Client: A glutamate on one of the target's helices sits amid a cluster of nanobody side chains. The target is an XRE family transcriptional regulator from Mycobacteriaceae, or possibly one domain of it.

Target sequence: MTTTHAPTHAPADFAPIHPGEILLTEFLEPLGITQYRIAKAIGVPARRINEIVHGKRAITADTALRLSRALGLSDMFWVNMQAQYDADIARDHLAARLDAINNMVPINSGD

Starting nanobody: DVQLQASGGGSVQAGGSLRLSCVASQNILRNALSGWYRQVPGSQRERVALIWGEDLIYAGSVEGRFTISRDNAKNSIYLQMNNLKPEDSAVYYCRAIYGGSYWGQGTQVTVSS

Backbone model:
Amino acid sequence: MTTTHAPTHAPADFAPIHPGEILLTEFLEPLGITQYRIAKAIGVPARRINEIVHGKRAITADTALRLSRALGLSDMFWVNMQAQYDADIARDHLAARLDAINNMVPINSGD
Amino acid sequence: DVQLQASGGGSVQAGGSLRLSCVASQNILRNALSGWYRQVPGSQRERVALIWGEDLIYAGSVEGRFTISRDNAKNSIYLQMNNLKPEDSAVYYCRAIYGGSYWGQGTQVTVSS
Repeated sequence: MTTTHAPTHAPADFAPIHPGEILLTEFLEPLGITQYRIAKAIGVPARRINEIVHGKRAITADTALRLSRALGLSDMFWVNMQAQYDADIARDHLAARLDAINNMVPINSGD
Repeated sequence: DVQLQASGGGSVQAGGSLRLSCVASQNILRNALSGWYRQVPGSQRERVALIWGEDLIYAGSVEGRFTISRDNAKNSIYLQMNNLKPEDSAVYYCRAIYGGSYWGQGTQVTVSS
């Protein structure tokens, strides 16, 4: 076993980070807001927040808007973050299938 | 594959200012949640400031004194640190979340009384 290699890259960071992890680590924990408090404040079941922060549930538009208001963010903050995450996951999963799709829009139809 | 290079640290007297820079090796910052964290020896890294689109998020301890900004043309984010205090002394790291998470090397900030 060799321990002489100094990593310049963090391979554990290849997987997309779920928006629920961002909610937990960058907002709730630093602000001292419990999952129960945020759930109560935005009028959703506490289990929904728990599943979101554990990466088991997507942040739907409804929940996203509520979270943005409670946390003083732009309405689209969580909506866009979830959409970016979903696209990243889908892109990783679809890879070659996407490359096989031909563009149906003519580029120079009068040619 | 994305590399972040942080710079701009140094020593300064309390009340002084420093500007940190972080440049990405690829043009990813338009679509990345990115920002700055700091770490004092023996503690976990703590969030200092984040930027996502038009949203700027600050730790309470630095609000009003620090300003995060992004220049997409230069593939860079910045942290302007004003009215520095000894408790701001730390190694500062930039981070970009673009799919995965990428971290820059640290840059030391030392504020003396």

How do the two meet?

Consultant: Every structure and effect here is a computed prediction, unconfirmed by experiment. Numbering is sequential along each chain, with no antibody scheme. That glutamate is Glu26. It forms a salt bridge with the binder's Arg95, hydrogen bonds with Tyr37 and Arg47, and rests against Leu50. The binder's CDR2 covers target Leu73, Ser74, Phe77, Asn80 and Met81, while CDR3 follows the target loop around Ile17.

Client: What does isoleucine in place of the binder's Asp55 do?

Consultant: It is expected to reduce affinity. This CDR2 aspartate hydrogen bonds to the side chain and backbone of target Ser74 and lies against Leu73 and Phe77. Isoleucine cannot make those bonds, and the binder adopts a different pose, with residue 55 against target Met81 and Gln84. The starting design remains the running best.

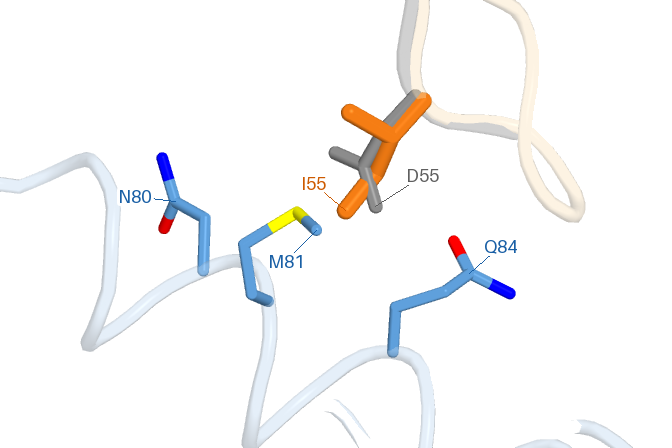
Isoleucine in place of Asp55 near target Asn80, Met81 and Gln84, with the old binder laid onto the new pose, the old side chain gray, the new one orange and target residues blue. Only one of the repeated predictions is pictured each time, with dashes for its possible hydrogen bonds; some don't hold up in repeat predictions, and the text doesn't count them.

Client: How about tyrosine in place of Gly53, with arginine in place of Gly99?

Consultant: The pair is expected to enhance affinity and becomes the running best. In CDR3, Arg99 keeps glycine's backbone hydrogen bond with target Ile17, adding a salt bridge to Asp92, a hydrogen bond to the Phe14 backbone and contact with Pro16 and Asp88. A long, positive side chain plausibly suits that acidic patch. Tyr53 only grazes target Asn80 and Gln84, and binder Asn31 gains a backbone hydrogen bond to Gln84. This variant alone cannot divide the credit.

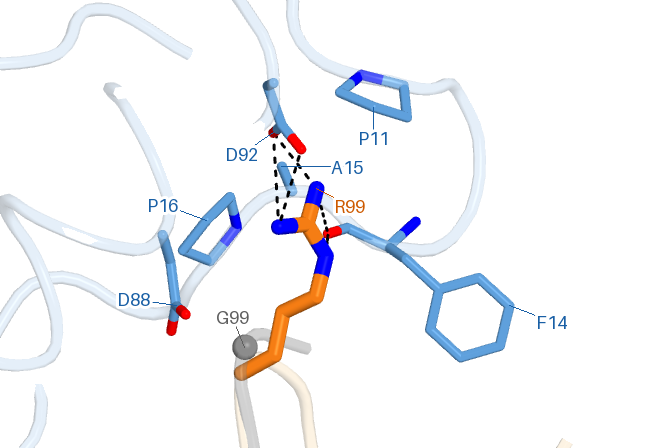
Arginine in place of Gly99, with target Phe14, Pro16, Asp88 and Asp92.

Client: From there, what about aspartate in place of Asn31 and tryptophan in place of Arg99?

Consultant: Expect a large reduction in affinity. Asp31 in CDR1 keeps the backbone bond to target Gln84. Tryptophan lies against target Ala6, Pro16, Asp88 and Asp92, but loses the salt bridge and the bonds to Phe14 and Ile17. Bulk seems a poor replacement for those polar links, though Asp31 may contribute.

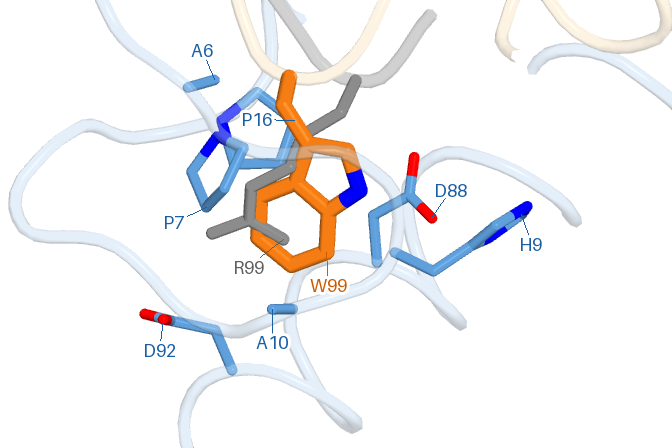
Tryptophan in place of Arg99, with target Ala6, Pro16, Asp88 and Asp92.

Client: And tyrosine in place of Leu50, with glutamine in place of Gly100?

Consultant: Affinity is expected to fall. Tyr50 adds a hydrogen bond to target Glu26. Gln100 meets Phe14 and bonds to the Ala15 backbone, where glycine only brushes Ala15 and Ile17. However, binder Tyr37 loses its packing against Glu26, Leu33 leaves target Ile22, and Asn31 loses its bond to Gln84. The new bonds may come at the expense of the existing fit.

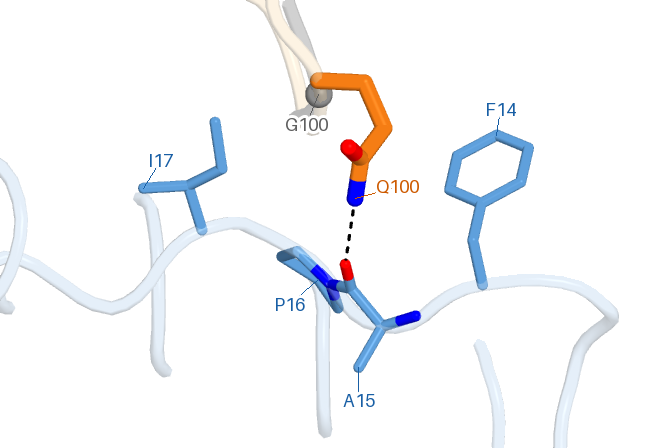
Glutamine in place of Gly100, with target Phe14, Ala15, Pro16 and Ile17.

Client: What of leucine in place of Tyr98 and serine in place of Gly100?

Consultant: Predicted affinity is about the same, so neither is carried forward. Like tyrosine, Leu98 only skims target Gln84, now also brushing Asp88, while Ser100 reaches Ala10. These contacts appear peripheral.

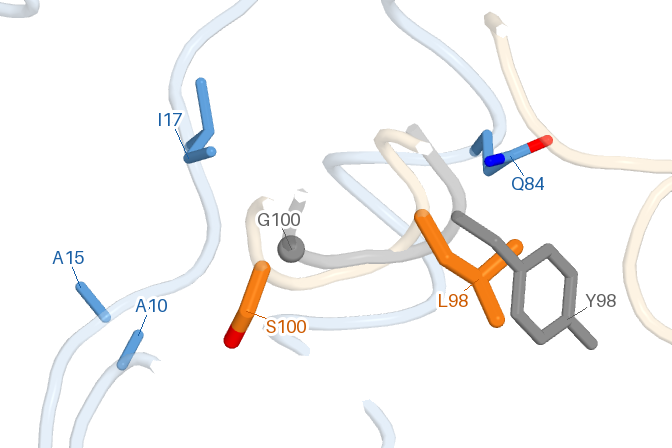
Leucine in place of Tyr98 and serine in place of Gly100, with target Ala10, Ala15, Ile17 and Gln84.

Client: Suppose we put glutamine in place of Arg95?

Consultant: That substitution is expected to reduce affinity. The salt bridge to target Glu26 disappears, and neutral glutamine finds no lasting partner. The pose shifts, and binder Tyr37 no longer nestles against Glu26. The positive charge probably helps hold this part of the interface in register.

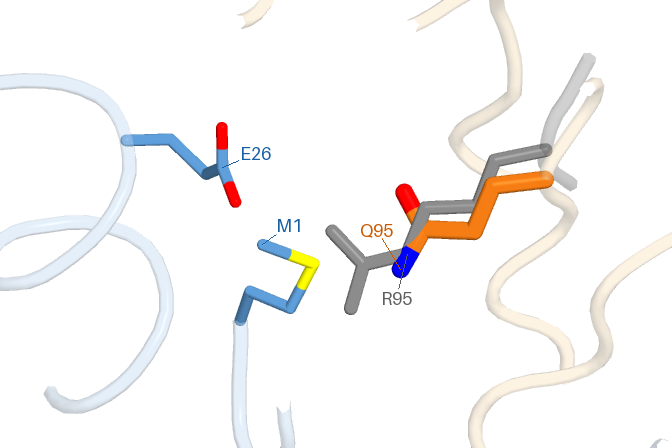
Glutamine in place of Arg95, with target Met1 and Glu26.

Client: What happens with phenylalanine in place of Tyr53 and glycine in place of Arg99?

Consultant: The prediction is reduced affinity. Phe53 settles against target Asn80, closer than tyrosine does, but Gly99 retains only the backbone bond with Ile17. Losing arginine's reach to Phe14 and Asp92 is the likelier cause.

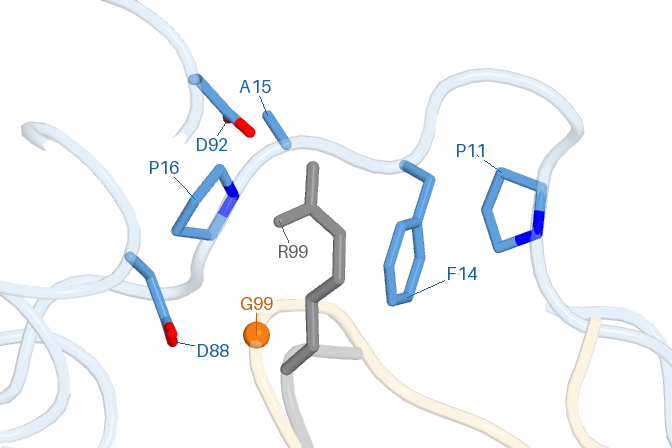
Glycine in place of Arg99, with target Phe14, Pro16, Asp88 and Asp92.

Client: And methionine in place of Gly100?

Consultant: No real change in affinity is expected, and the running best stands. Methionine reaches target Phe14, a reasonable hydrophobic partner, but that contact alone brings no evident benefit.

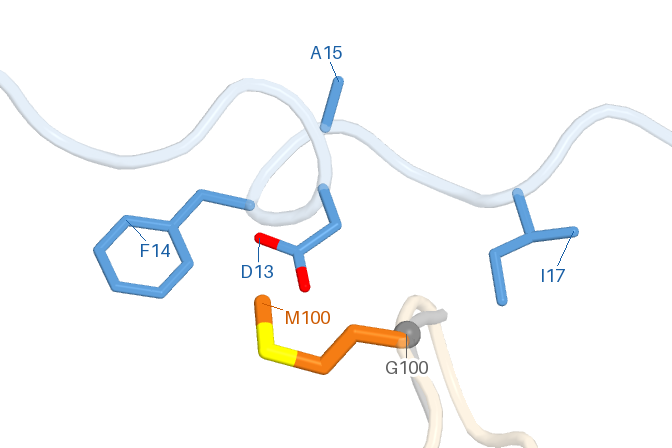
Methionine in place of Gly100, with target Asp13, Phe14, Ala15 and Ile17.

Client: How does tryptophan in place of Tyr53 fare, with proline in place of Gly100?

Consultant: Together they are expected to reduce affinity. Trp53 makes only glancing contact with target Gln84, and Pro100 meets Phe14. The pose shifts, separating binder Asp55 from target Leu73 and loosening Tyr37 against Glu26. Either the larger ring or proline's constrained backbone could be responsible.

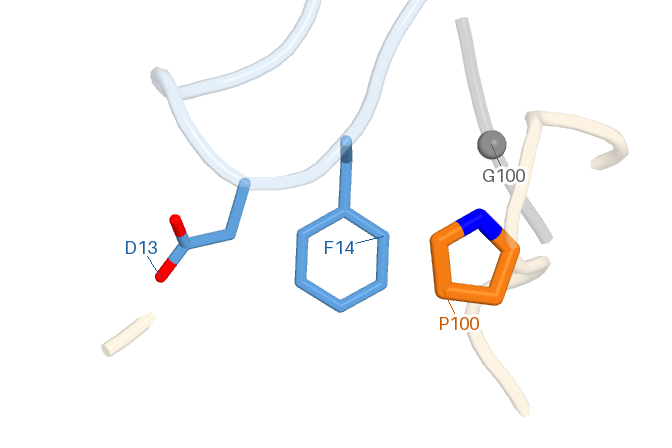
Proline in place of Gly100 near target Asp13 and Phe14, with the old binder laid onto the new pose.

Client: What about isoleucine in place of Tyr53?

Consultant: Affinity is expected to hold about level, so tyrosine stays. Isoleucine fits against target Asn80, and the pose shifts. Binder Trp52 gains contact with Gln84 and Ile97 with Glu26, while Tyr37 and Leu50 lose packing against Glu26. The exchanges may cancel, and position 53 apparently needs no aromatic ring.

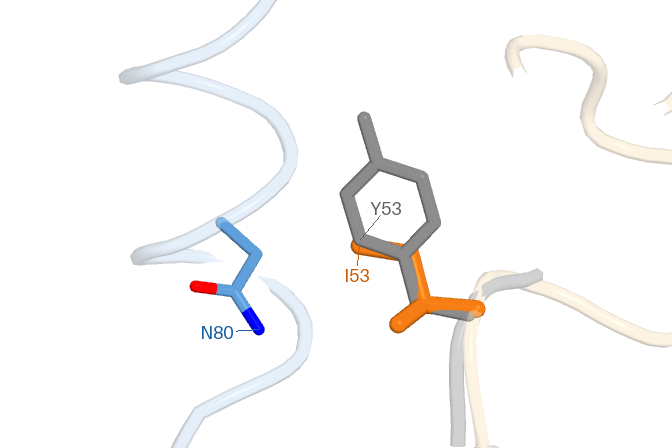
Isoleucine in place of Tyr53 near target Asn80, with the old binder laid onto the new pose.

Client: And glycine in place of Arg99 by itself?

Consultant: It is expected to reduce affinity. The backbone bond with target Ile17 survives, but the links to Phe14, Pro16, Asp88 and Asp92 vanish. With Tyr53 unchanged, this isolates the value of the arginine side chain.

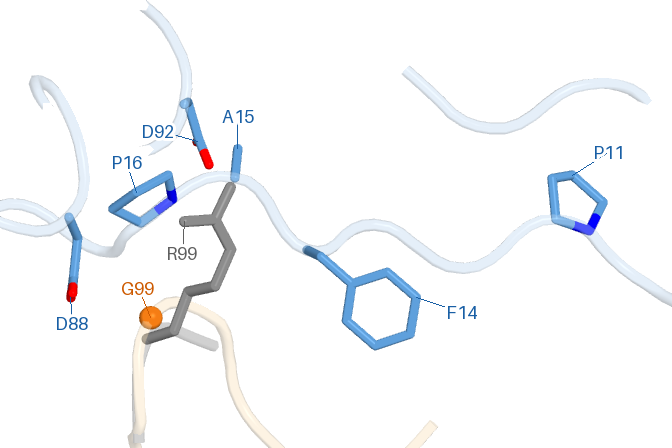
Glycine in place of Arg99, with target Phe14, Pro16, Asp88 and Asp92.

Client: What comes of leucine in place of Arg99 and threonine in place of Tyr102?

Consultant: A steep drop in affinity is expected. Leucine touches only target Asp88, whose charge it cannot complement, and the Ile17 backbone bond is gone. Threonine also gives up the contact that Tyr102 makes with target Phe14. CDR3 thus lets go of Phe14 at both positions, which may compound the damage.

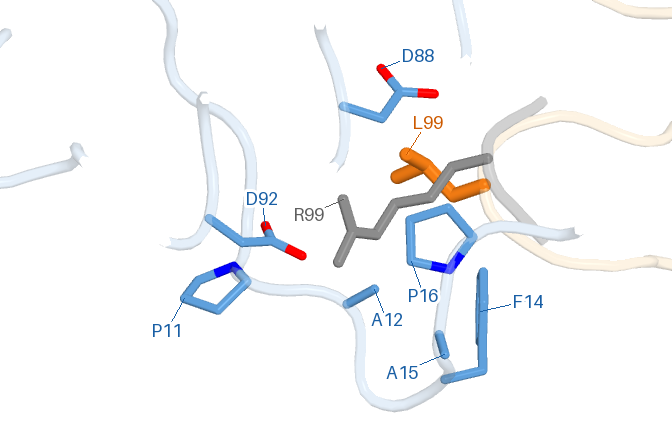
Leucine in place of Arg99, with target Phe14, Pro16, Asp88 and Asp92.

Client: And glutamate in place of Tyr98?

Consultant: Expected affinity is essentially unchanged, and the substitution is not kept. Glu98 makes a backbone hydrogen bond to target Gln84, which tyrosine merely brushes. The side chain here seems to matter little.

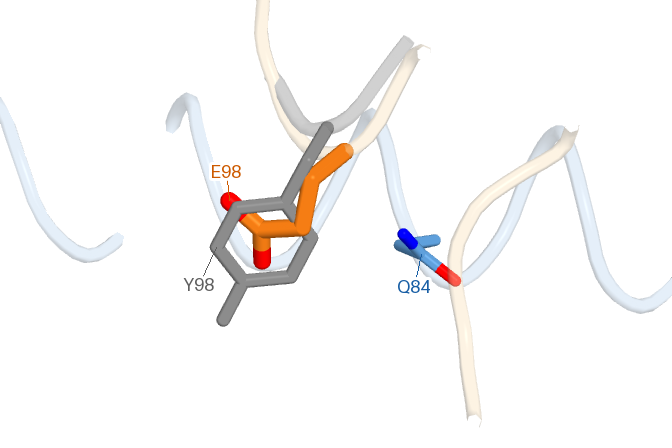
Glutamate in place of Tyr98, with target Gln84.

Client: How about methionine in place of Leu50, with glycine in place of Arg99?

Consultant: This variant is expected to reduce affinity sharply. Gly99 again keeps only the bond with target Ile17, while Met50 rests against Glu26 as leucine does. The drop exceeds that for glycine alone, suggesting a cost from methionine that the contacts do not explain.

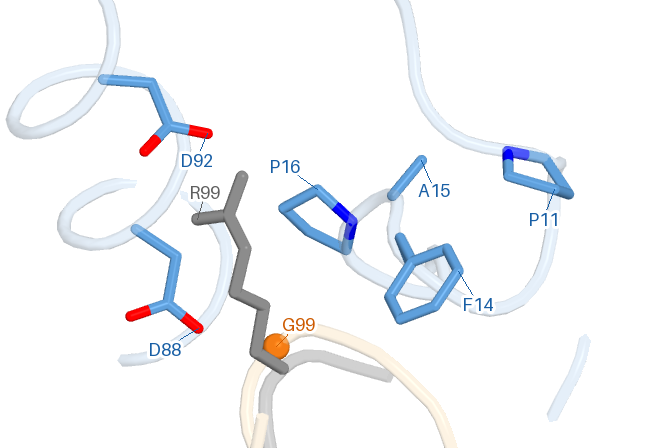
Glycine in place of Arg99, with target Phe14, Pro16, Asp88 and Asp92.

Client: What about histidine in place of Asp55 and isoleucine in place of Arg99?

Consultant: Affinity is expected to fall a long way. The binder has no reliably predicted placement, so its new contacts cannot be read. The substitutions remove the side chains that bond to target Ser74 and Asp92, and losing both anchors plausibly unsettles the complex.

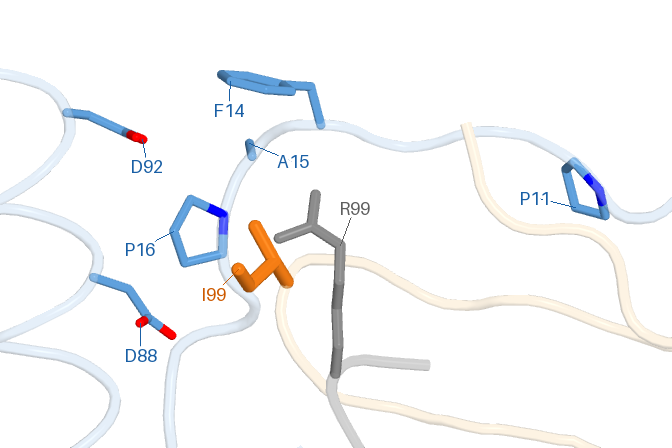
Isoleucine in place of Arg99, with target Phe14, Pro16, Asp88 and Asp92.

Client: And valine in place of Ile57, with isoleucine in place of Gly100?

Consultant: These are expected to enhance affinity, and both enter the running best. In CDR2, the smaller valine keeps contact with target Phe27 but releases Leu73. Ile100 lies against Phe14. Methionine reaches that ring too without benefit, so the gain could reflect isoleucine's branched shape, an easier fit at 57, or both.

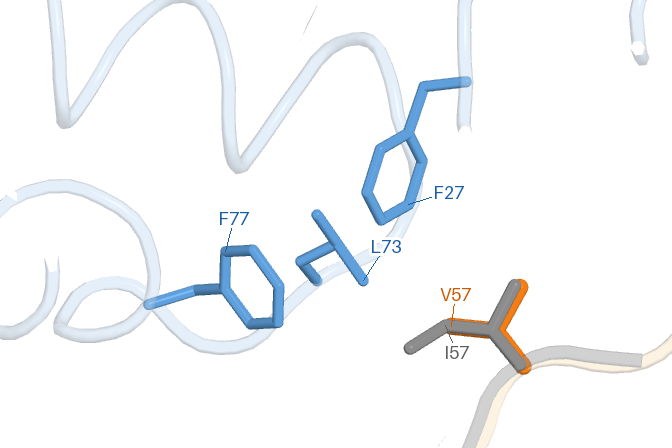
Valine in place of Ile57, with target Phe27, Leu73 and Phe77.

Client: On that background, what does glycine in place of Arg99 do?

Consultant: Here too it is expected to reduce affinity. The pose shifts, and the contacts with target Phe14, Pro16 and Asp92 go, leaving the Ile17 backbone bond. The neighboring isoleucine apparently cannot make up for arginine.

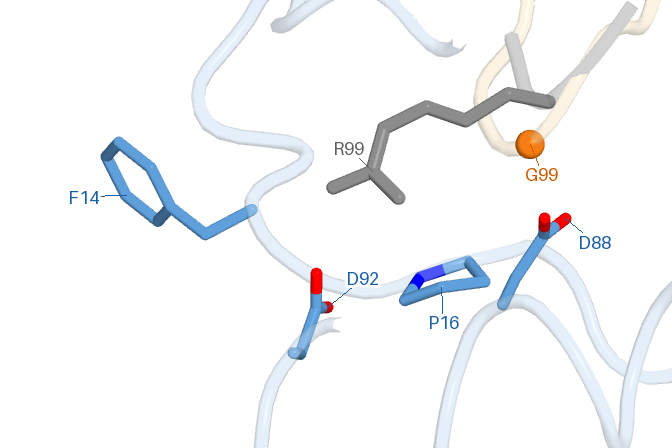
Glycine in place of Arg99, with target Phe14, Pro16, Asp88 and Asp92.

Client: What about tyrosine in place of Trp52?

Consultant: Tyrosine is expected to enhance affinity and joins the running best. Both rings lie against target Phe77, Asn80 and Met81, but where tryptophan hydrogen bonds to the Phe77 backbone, tyrosine bonds to that of Met81. A smaller ring with a hydroxyl may suit this helix better.

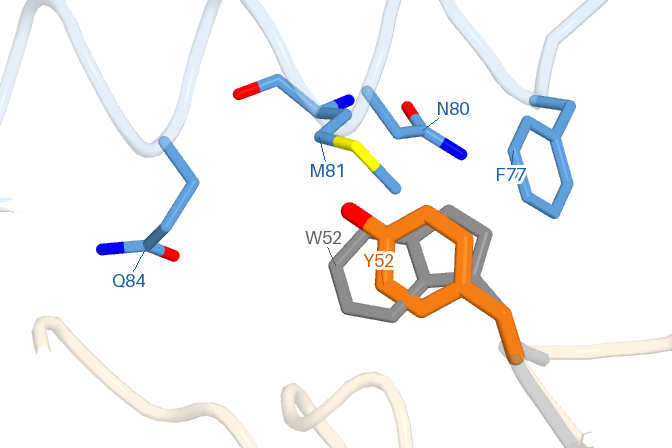
Tyrosine in place of Trp52, with target Phe77, Asn80, Met81 and Gln84.

Client: Which design is best overall?

Consultant: That last variant, which carries Tyr52, Tyr53, Val57, Arg99 and Ile100. Its interface is confidently modelled, and its predicted affinity is far above that of the start.

Final sequence: DVQLQASGGGSVQAGGSLRLSCVASQNILRNALSGWYRQVPGSQRERVALIYYEDLVYAGSVEGRFTISRDNAKNSIYLQMNNLKPEDSAVYYCRAIYRISYWGQGTQVTVSS

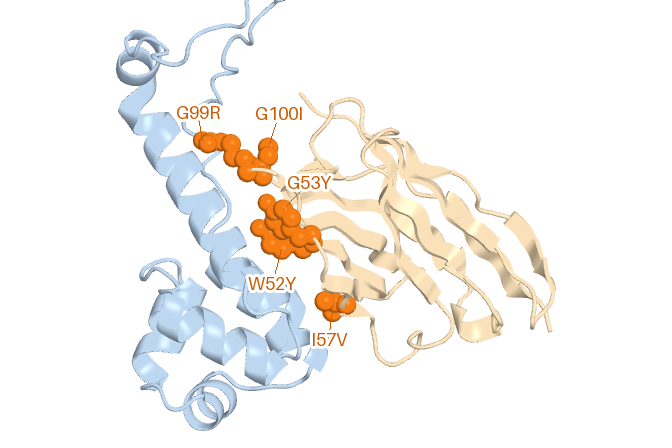
The whole final complex, with the target pale blue, the binder pale orange and side chains that differ from the start as orange spheres.

Client: So what does this target want from a binder?

Consultant: The predictions favor positive charge facing its acidic spots: binder Arg95 for target Glu26, supported by Tyr37, Arg47 and Leu50, and Arg99 for target Asp92, with bonds to the Phe14 and Ile17 backbones. In CDR2, they favor aspartate at 55 to hydrogen bond with target Ser74, and tyrosine at 52 against Phe77, Asn80 and Met81. Valine at 57 and isoleucine at 100, favored as a pair, give hydrophobic cover to target Phe27 and Phe14. Binder positions 53 and 98 look more tolerant.

The predictions argue against removing either the Arg95 or Arg99 charge, or putting a hydrophobic side chain at 55 or 99. Replacing Leu50 also looks risky, though that evidence comes only from paired substitutions.